The target is a SWIM-type domain-containing protein from Ignisphaera aggregans, with the sequence: MEYLCREQILQKFTGYDKIEEALNSKRFIVIKCREFKFYVFKGLKRDYIVAPCRFCTCDDFVINYLSRKRENPCYHVVGFKIAEKVNKVVELEVDSKILAKIVEEIVYEGFSSTLRKLLKVHQP

The starting binder is a nanobody, numbered sequentially rather than by an antibody scheme: EVQLQASGGGLVQPGGSLRLSCAASGIIVSNYFMSWYRQAPGKQREVVATIYIKGKKHYQDSVEGRFTISRDMAKNTVYLQMNSLKPEDTAVYFCNAEDLSDYNENYWGQGTQVTVSS

Here is the predicted structure of the unmutated complex.
């Protein structure tokens, strides 16, 4: 899988309004389980599993970038790199059973109610 | 050789102001995410402000509205204007240049001490 955080792509997405909104709305989530990190972009109605700089499960990435060969990936892929740089990632620590439930909800339902319950309790 | 020369630190009273400067050589500041970090004794280094390659600015919540990051392309220099300083702003401040690419060029300057006390 190609590494997508190349200089030209980073320049394209630097200051991008959707990334700025996502930073301010705390949509970049890192879920830690022991030594494992799991990256989720929290949408309004759907959540996306992200491998930063590698792939995203969102329709924009799968359909427009991969299938229709659009020049640039979705902003979610690059956005995690920027969010980490400016310390705007939301970090959660969970056990493996809770992580598995979140993943199941995202994969089968497109949306994790478990994730939202955790964010409501653990957000400052 | 890449060098980031930070200066402008000092001792200031609460409510005072300081302007930090980071003169860069060996890179062009507009090709990098330019950041100021700070590290207080016994604490981890933390990002305070970042100016993106295209000029968008981002701030740590505790300094937003008080600090302003900027750059001067002609002088290849990045600034941090720090206003309404508080004792909790006391730290060594570091200039950083990073491109965030797969190659990930990441350069650090020497620190400059900022002390806010009466």
């Amino acid at each position: 899988m190609e590494y997508l955080c190349r200089e030209q792509i980073l320049q394209k997405f630097t200051g991008y309004d959707k990334i700025e909104e996502a930073l301010n709305s705390k949509r970049f989530i890192v879920i830690k389980c022991r030594e494992f990190k799991f990256y989720v972009f929290k949408g309004l109605k759907r959540d996306y599993i992200v491998a930063p700089c590698r792939f995203c499960t969102c329709d924009d990435f799968v359909i427009n970038y991969l299938s229709r060969k659009r020049e640039n990936p979705c902003y979610h892929v690059v956005g995690f790199k920027i969010a980490e740089k400016v310390n705007k990632v939301v970090e959660l620590e969970v056990d493996s059973k809770i992580l598995a439930k979140i993943v199941e909800e995202i994969v089968y339902e497109g949306f994790s109610s478990t994730l939202r319950k955790l964010l409501k309790v653990h957000q400052p | 050789e890449v060098q980031l020369q930070a200066s402008g630190g000092g001792l200031v009273q609460p409510g005072g102001s300081l302007r930090l400067s980071c003169a860069a050589s060996g890179i062009i500041v507009s090709n990098y995410f330019m950041s100021w970090y700070r590290q207080a004794p016994g604490k981890q280094r933390e990002v305070v402000a970042t100016i993106y390659i295209k000029g968008k600015k981002h701030y740590q919540d505790s300094v937003e509205g008080r600090f302003t990051i900027s750059r001067d392309m002609a002088k290849n220099t990045v600034y941090l204007q720090m206003n309404s300083l508080k004792p909790e702003d006391t730290a060594v401040y570091f200039c950083n240049a990073e491109d965030l690419s797969d190659y990930n060029e990441n350069y650090w300057g020497q620190g400059t001490q900022v002390t806010v006390s009466s």

The site is largely helical. Target Lys81, Ile82, Lys85 and Val86 meet the nanobody's framework and its CDR2 and CDR3 loops, while CDR2 also reaches the target stretch from Gln11 to Glu20. All structures and effects on binding described here are computed, not measured. Each variant derives from the parent sequence, the best design at that point.

The first variant, p.Phe33Ile with p.Asp102Ile, is predicted to impair binding. In the parent sequence, Phe33 in CDR1 grazes target Thr14 and Lys85, and Asp102 in CDR3 rests against target Tyr3. The variant cannot be placed reliably on the target, and neither swap can be blamed alone.

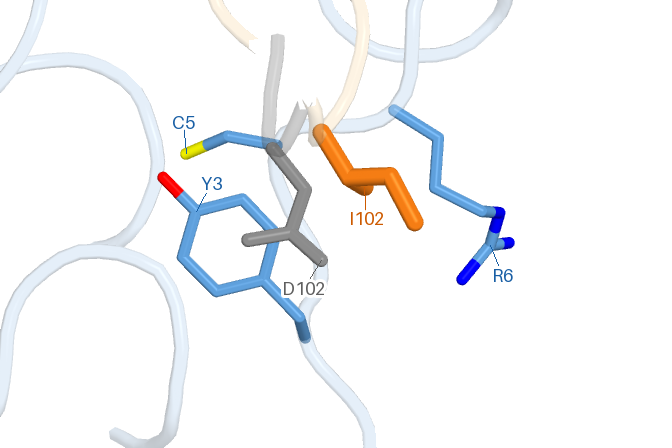
The p.Asp102Ile swap, overlaid on the parent pose near target Tyr3, Cys5 and Arg6, with the old side chain gray, the new one orange and target residues blue. Throughout, dashed lines are the polar contacts of just the one model drawn; some don't hold up in repeat predictions, and the text doesn't count them.

Combining p.Phe33Ser with p.His58Glu is predicted to destabilize the complex. His58 in CDR2 hydrogen-bonds to target Glu20 and lies against target Val86, whereas the variant has no dependable binding geometry. A glutamate might repel Glu20, but the lost ring at binder position 33 could also be responsible.

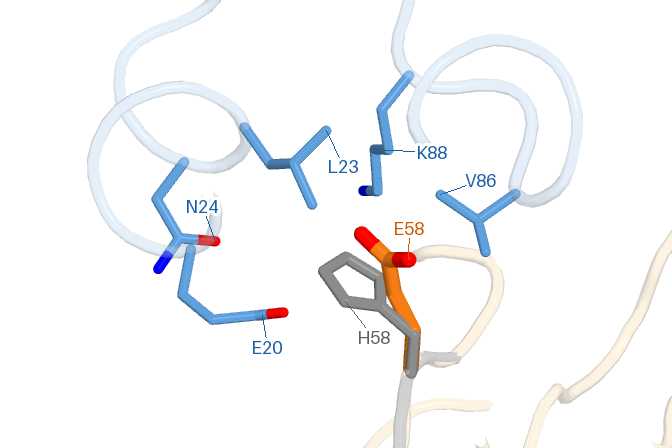
The p.His58Glu swap, overlaid on the parent pose near target Glu20, Val86 and Lys88.

With p.Tyr59Gln, predicted binding is essentially unchanged, and the parent sequence is kept. This CDR2 tyrosine only brushes target Lys88, and glutamine finds no lasting partner, so the side chain seems to contribute little.

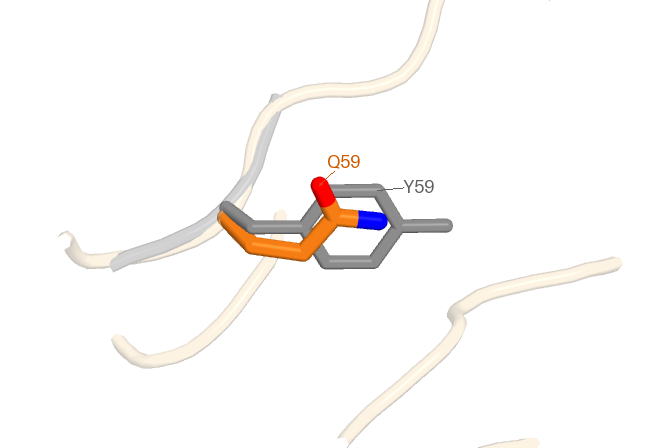
The p.Tyr59Gln swap, with no target residue near enough to draw.

Together, p.His58Asn and p.Asp102Asn are predicted to stabilize the complex greatly, and both are carried forward. Asn58 stays against target Val86 but hydrogen-bonds to target Lys88 instead of Glu20. That lysine also gains a hydrogen bond to the backbone of binder Tyr59 and loses its salt bridge with binder Asp61. Asn102 keeps the contact with target Tyr3 while shedding a negative charge. Neutral amides may suit both surroundings, although their contributions cannot be separated.

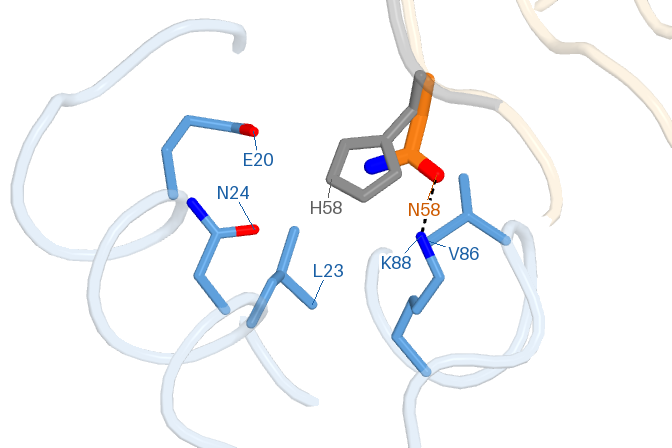
The p.His58Asn swap beside target Glu20, Val86 and Lys88.

The CDR3 swap p.Leu100Asp is predicted to impair binding severely. Leucine nestles against target Leu10, Lys81 and Lys85, and no convincing pose emerges with aspartate. Nearby lysines might seem to invite an acid, but their charged tips sit on long hydrocarbon stems, which probably favor a nonpolar neighbor here.

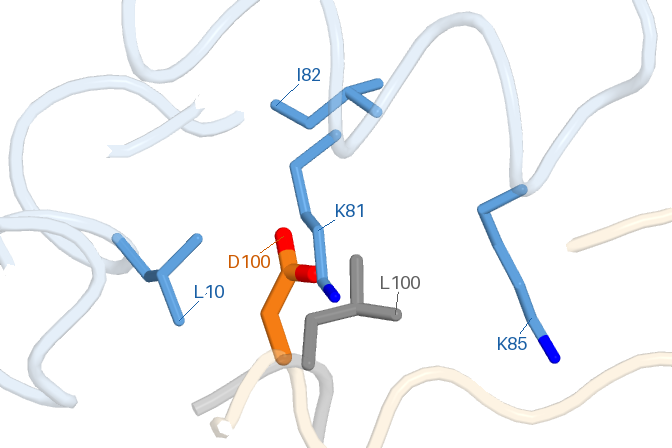
The p.Leu100Asp swap, overlaid on the parent pose near target Leu10, Lys81, Ile82 and Lys85.

For p.Lys56Arg in CDR2, the prediction is a strongly destabilized complex. Lysine lies against target Gly15 and Glu20, while the arginine variant's placement is uncertain. Since the charge is conserved, the bulkier guanidinium group may be the difficulty.

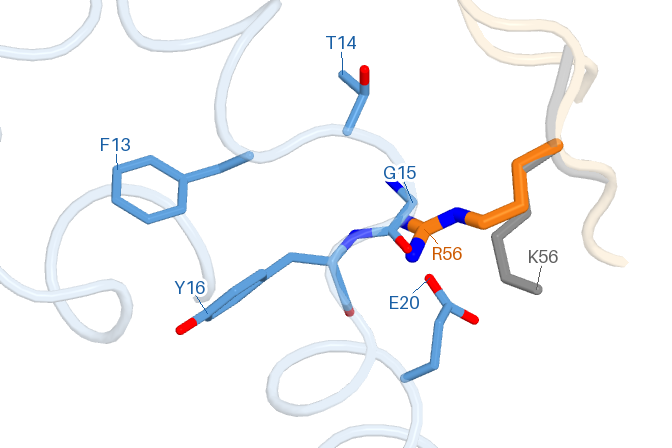
The p.Lys56Arg swap, overlaid on the parent pose near target Gly15, Tyr16 and Glu20.

Removing a CDR2 hydroxyl through p.Tyr52Phe is predicted to improve binding, and this variant becomes the parent sequence. Tyrosine contacts target Thr14, Ile82 and Val86 and hydrogen-bonds to Glu20, whereas phenylalanine sits among target Tyr16, Leu23 and Ile82. The surroundings adjust too: binder Phe33 trades target Thr14 for Tyr16, binder Asn31 meets target Gln11 and forms a backbone hydrogen bond, and binder Lys56 leaves target Gly15 and Glu20. A better hydrophobic fit apparently outweighs the lost bond to Glu20.

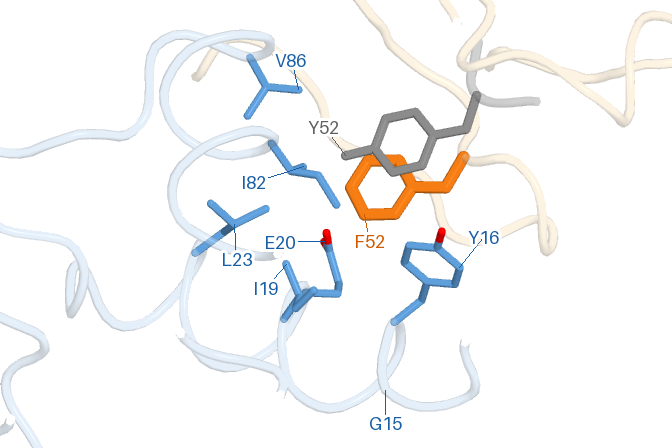
The p.Tyr52Phe swap among target Tyr16, Glu20, Leu23 and Ile82.

At the same position, p.Phe52Met is predicted to destabilize the complex. Methionine keeps target Ile82 but touches Thr14 in place of Tyr16 and Leu23. Binder Phe33 also loses target Tyr16, and binder Asn31 loses target Gln11. Other contacts form, mainly with target Thr14, but a flexible nonpolar chain seems an incomplete substitute for a flat ring.

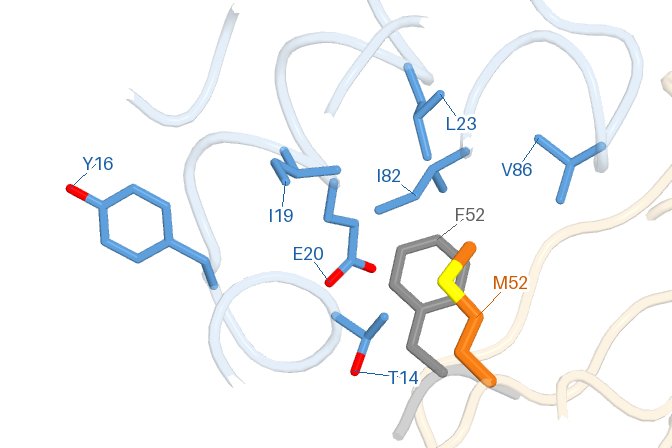
The p.Phe52Met swap among target Thr14, Tyr16, Leu23 and Ile82.

A large predicted impairment of binding follows from p.Asn96Tyr. Asn96 in CDR3 hydrogen-bonds to target Lys85, which binder Tyr37 and Glu98 also engage. The variant yields no trustworthy pose, perhaps because tyrosine crowds this polar cluster.

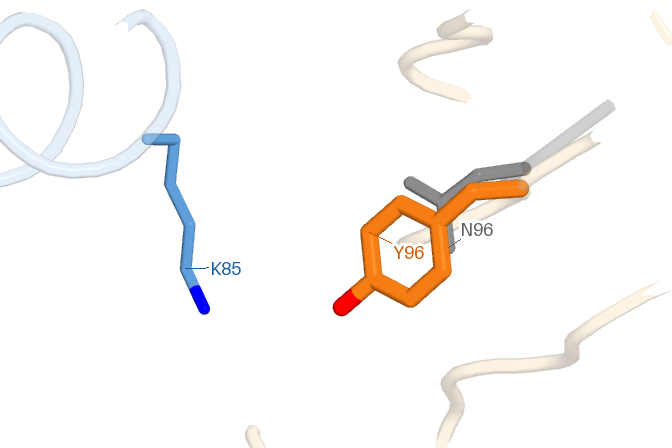
The p.Asn96Tyr swap beside target Lys85.

Further along CDR3, p.Asp99Ser is predicted to destabilize the complex markedly. Aspartate only skims target Leu10, and serine only skims target Glu7, so direct contacts do not explain the result. Elsewhere, binder Asn31 and Phe33 lose target Gln11 and Tyr16 respectively, while CDR2 gains contacts with target Thr14, Gly15 and Val86. Asp99 may therefore act indirectly, by supporting the loop's shape.

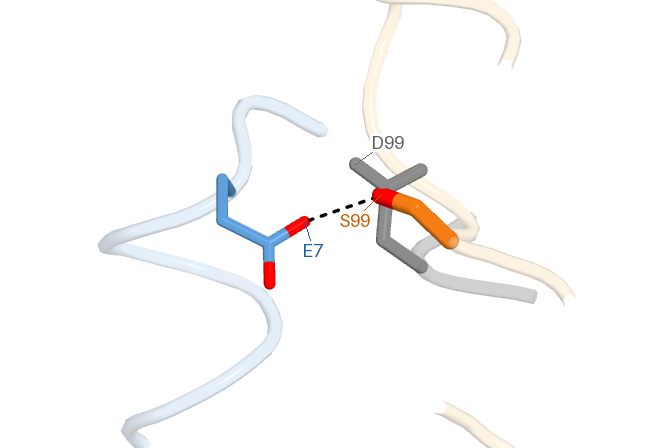
The p.Asp99Ser swap beside target Glu7.

The variant p.Phe52Ile is predicted to impair binding sharply. Phenylalanine's fit against target Tyr16, Leu23 and Ile82 gives way to a poorly defined complex. Isoleucine is also hydrophobic, but its shorter, branched shape probably cannot fill the same space.

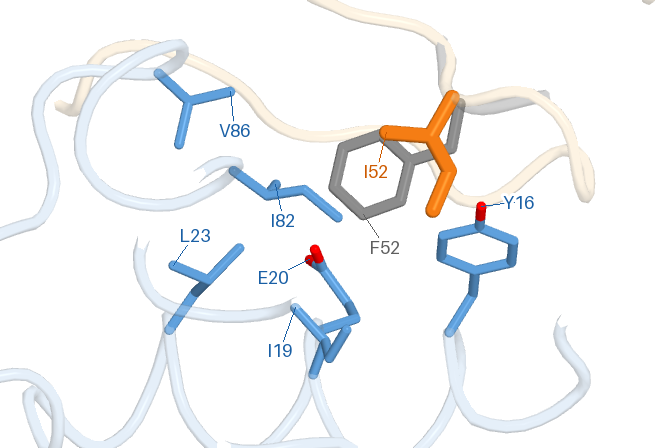
The p.Phe52Ile swap, overlaid on the parent pose near target Tyr16, Leu23 and Ile82.

Introducing a charge with p.Phe52Arg is predicted to destabilize the complex severely. No reliable arrangement is found, plausibly because arginine is costly to bury where the ring meets target Tyr16, Leu23 and Ile82, even with target Glu20 nearby.

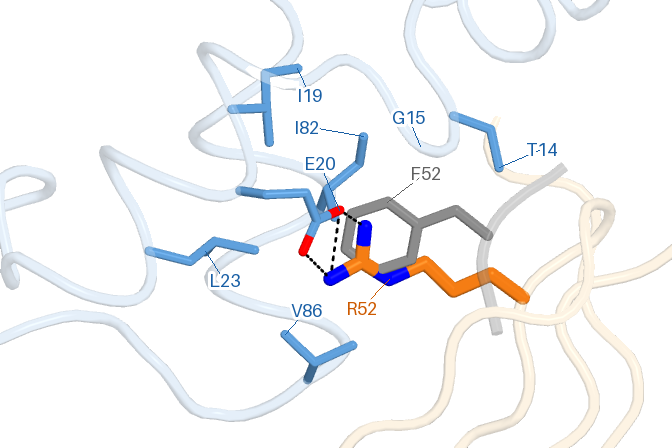
The p.Phe52Arg swap among target Glu20, Leu23, Ile82 and Val86.

With p.Leu100Tyr, binding is predicted to be greatly impaired. Leucine now lies against target Lys81, Ile82 and Lys85, and the variant has no well-defined position on the target. Taken with the aspartate result, this suggests a preference for a nonpolar side chain of moderate size.

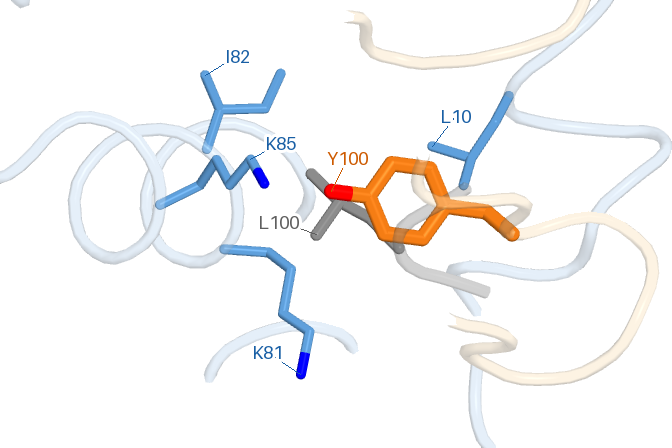
The p.Leu100Tyr swap, overlaid on the parent pose near target Lys81, Ile82 and Lys85.

The swap p.Lys56Asn is predicted to stabilize the complex and enters the parent sequence. Before the swap, lysine rests on target Tyr16 and Asp17, forming a salt bridge with the latter. Asparagine keeps the Tyr16 contact and hydrogen-bonds to target Asp17 and Glu20. A compact hydrogen-bond donor may suit this acidic patch better than a long cation, consistent with the arginine result on an earlier parent.

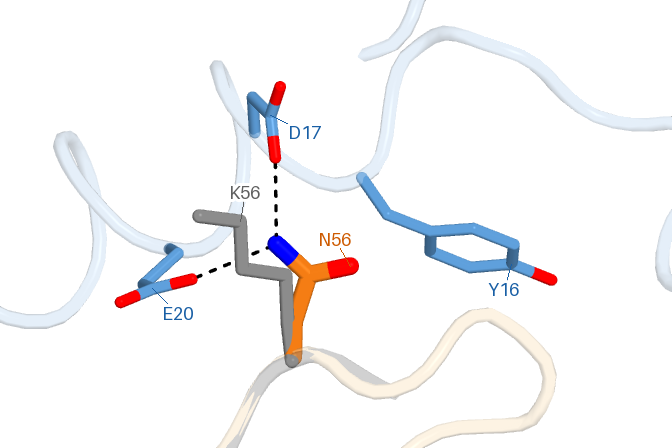
The p.Lys56Asn swap beside target Tyr16, Asp17 and Glu20.

Pairing p.Phe33Asp with p.Leu100Tyr is predicted to impair binding heavily. Phe33 lies against target Tyr16 and Ile82, and Leu100 against target Lys81, Ile82 and Lys85, but the variant's contacts cannot be assigned with confidence. Aspartate seems ill suited to that surface, yet p.Leu100Tyr alone carries a large predicted penalty, so the cost of p.Phe33Asp is unresolved.

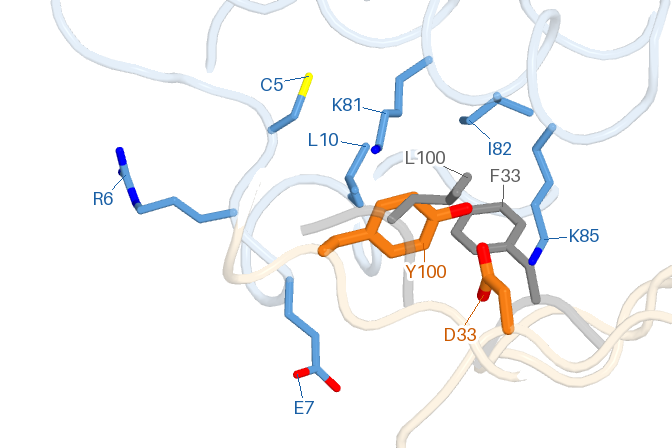
The p.Leu100Tyr and p.Phe33Asp swaps, with target Leu10, Lys81, Ile82 and Lys85.

The best design overall carries p.Tyr52Phe, p.Lys56Asn, p.His58Asn and p.Asp102Asn. Its interface is modelled with confidence, and its predicted binding is much improved over the start. Its sequence is: EVQLQASGGGLVQPGGSLRLSCAASGIIVSNYFMSWYRQAPGKQREVVATIFIKGNKNYQDSVEGRFTISRDMAKNTVYLQMNSLKPEDTAVYFCNAEDLSNYNENYWGQGTQVTVSS

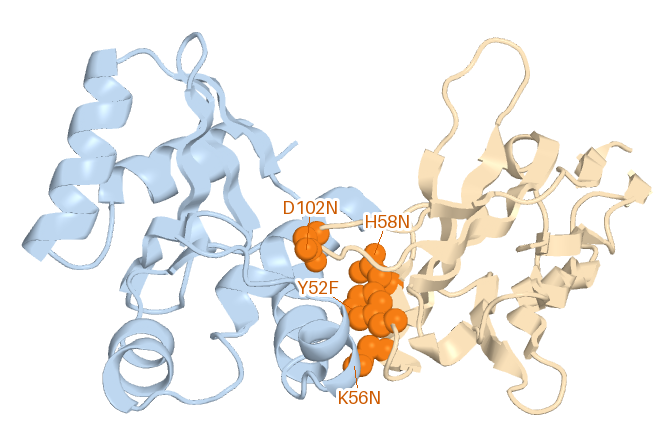
The whole final complex, with the target pale blue, the binder pale orange and side chains that differ from the start as orange spheres.

The predictions favor a nonpolar center bordered by compact polar side chains. At binder position 52, phenylalanine against target Tyr16, Leu23 and Ile82 is preferred to tyrosine or methionine, and strongly preferred to isoleucine or arginine. Position 100 favors leucine along target Lys81, Ile82 and Lys85, rather than an acid or a larger ring. Binder Phe33 shares this center and seems worth keeping, although it is never changed alone.

At the border, the predictions favor asparagine at binder position 56, facing target Asp17 and Glu20, and the jointly introduced asparagines at 58 and 102, facing target Lys88 and Tyr3 respectively. They also favor keeping binder Asn96, which joins Tyr37 and Glu98 around target Lys85, and avoiding added bulk at positions 56 and 96. Charge matching alone is a poor guide to predicted binding: binder Asp99 ends up close to the like-charged target Glu7, yet in the parent where it is tested, it is strongly preferred to serine.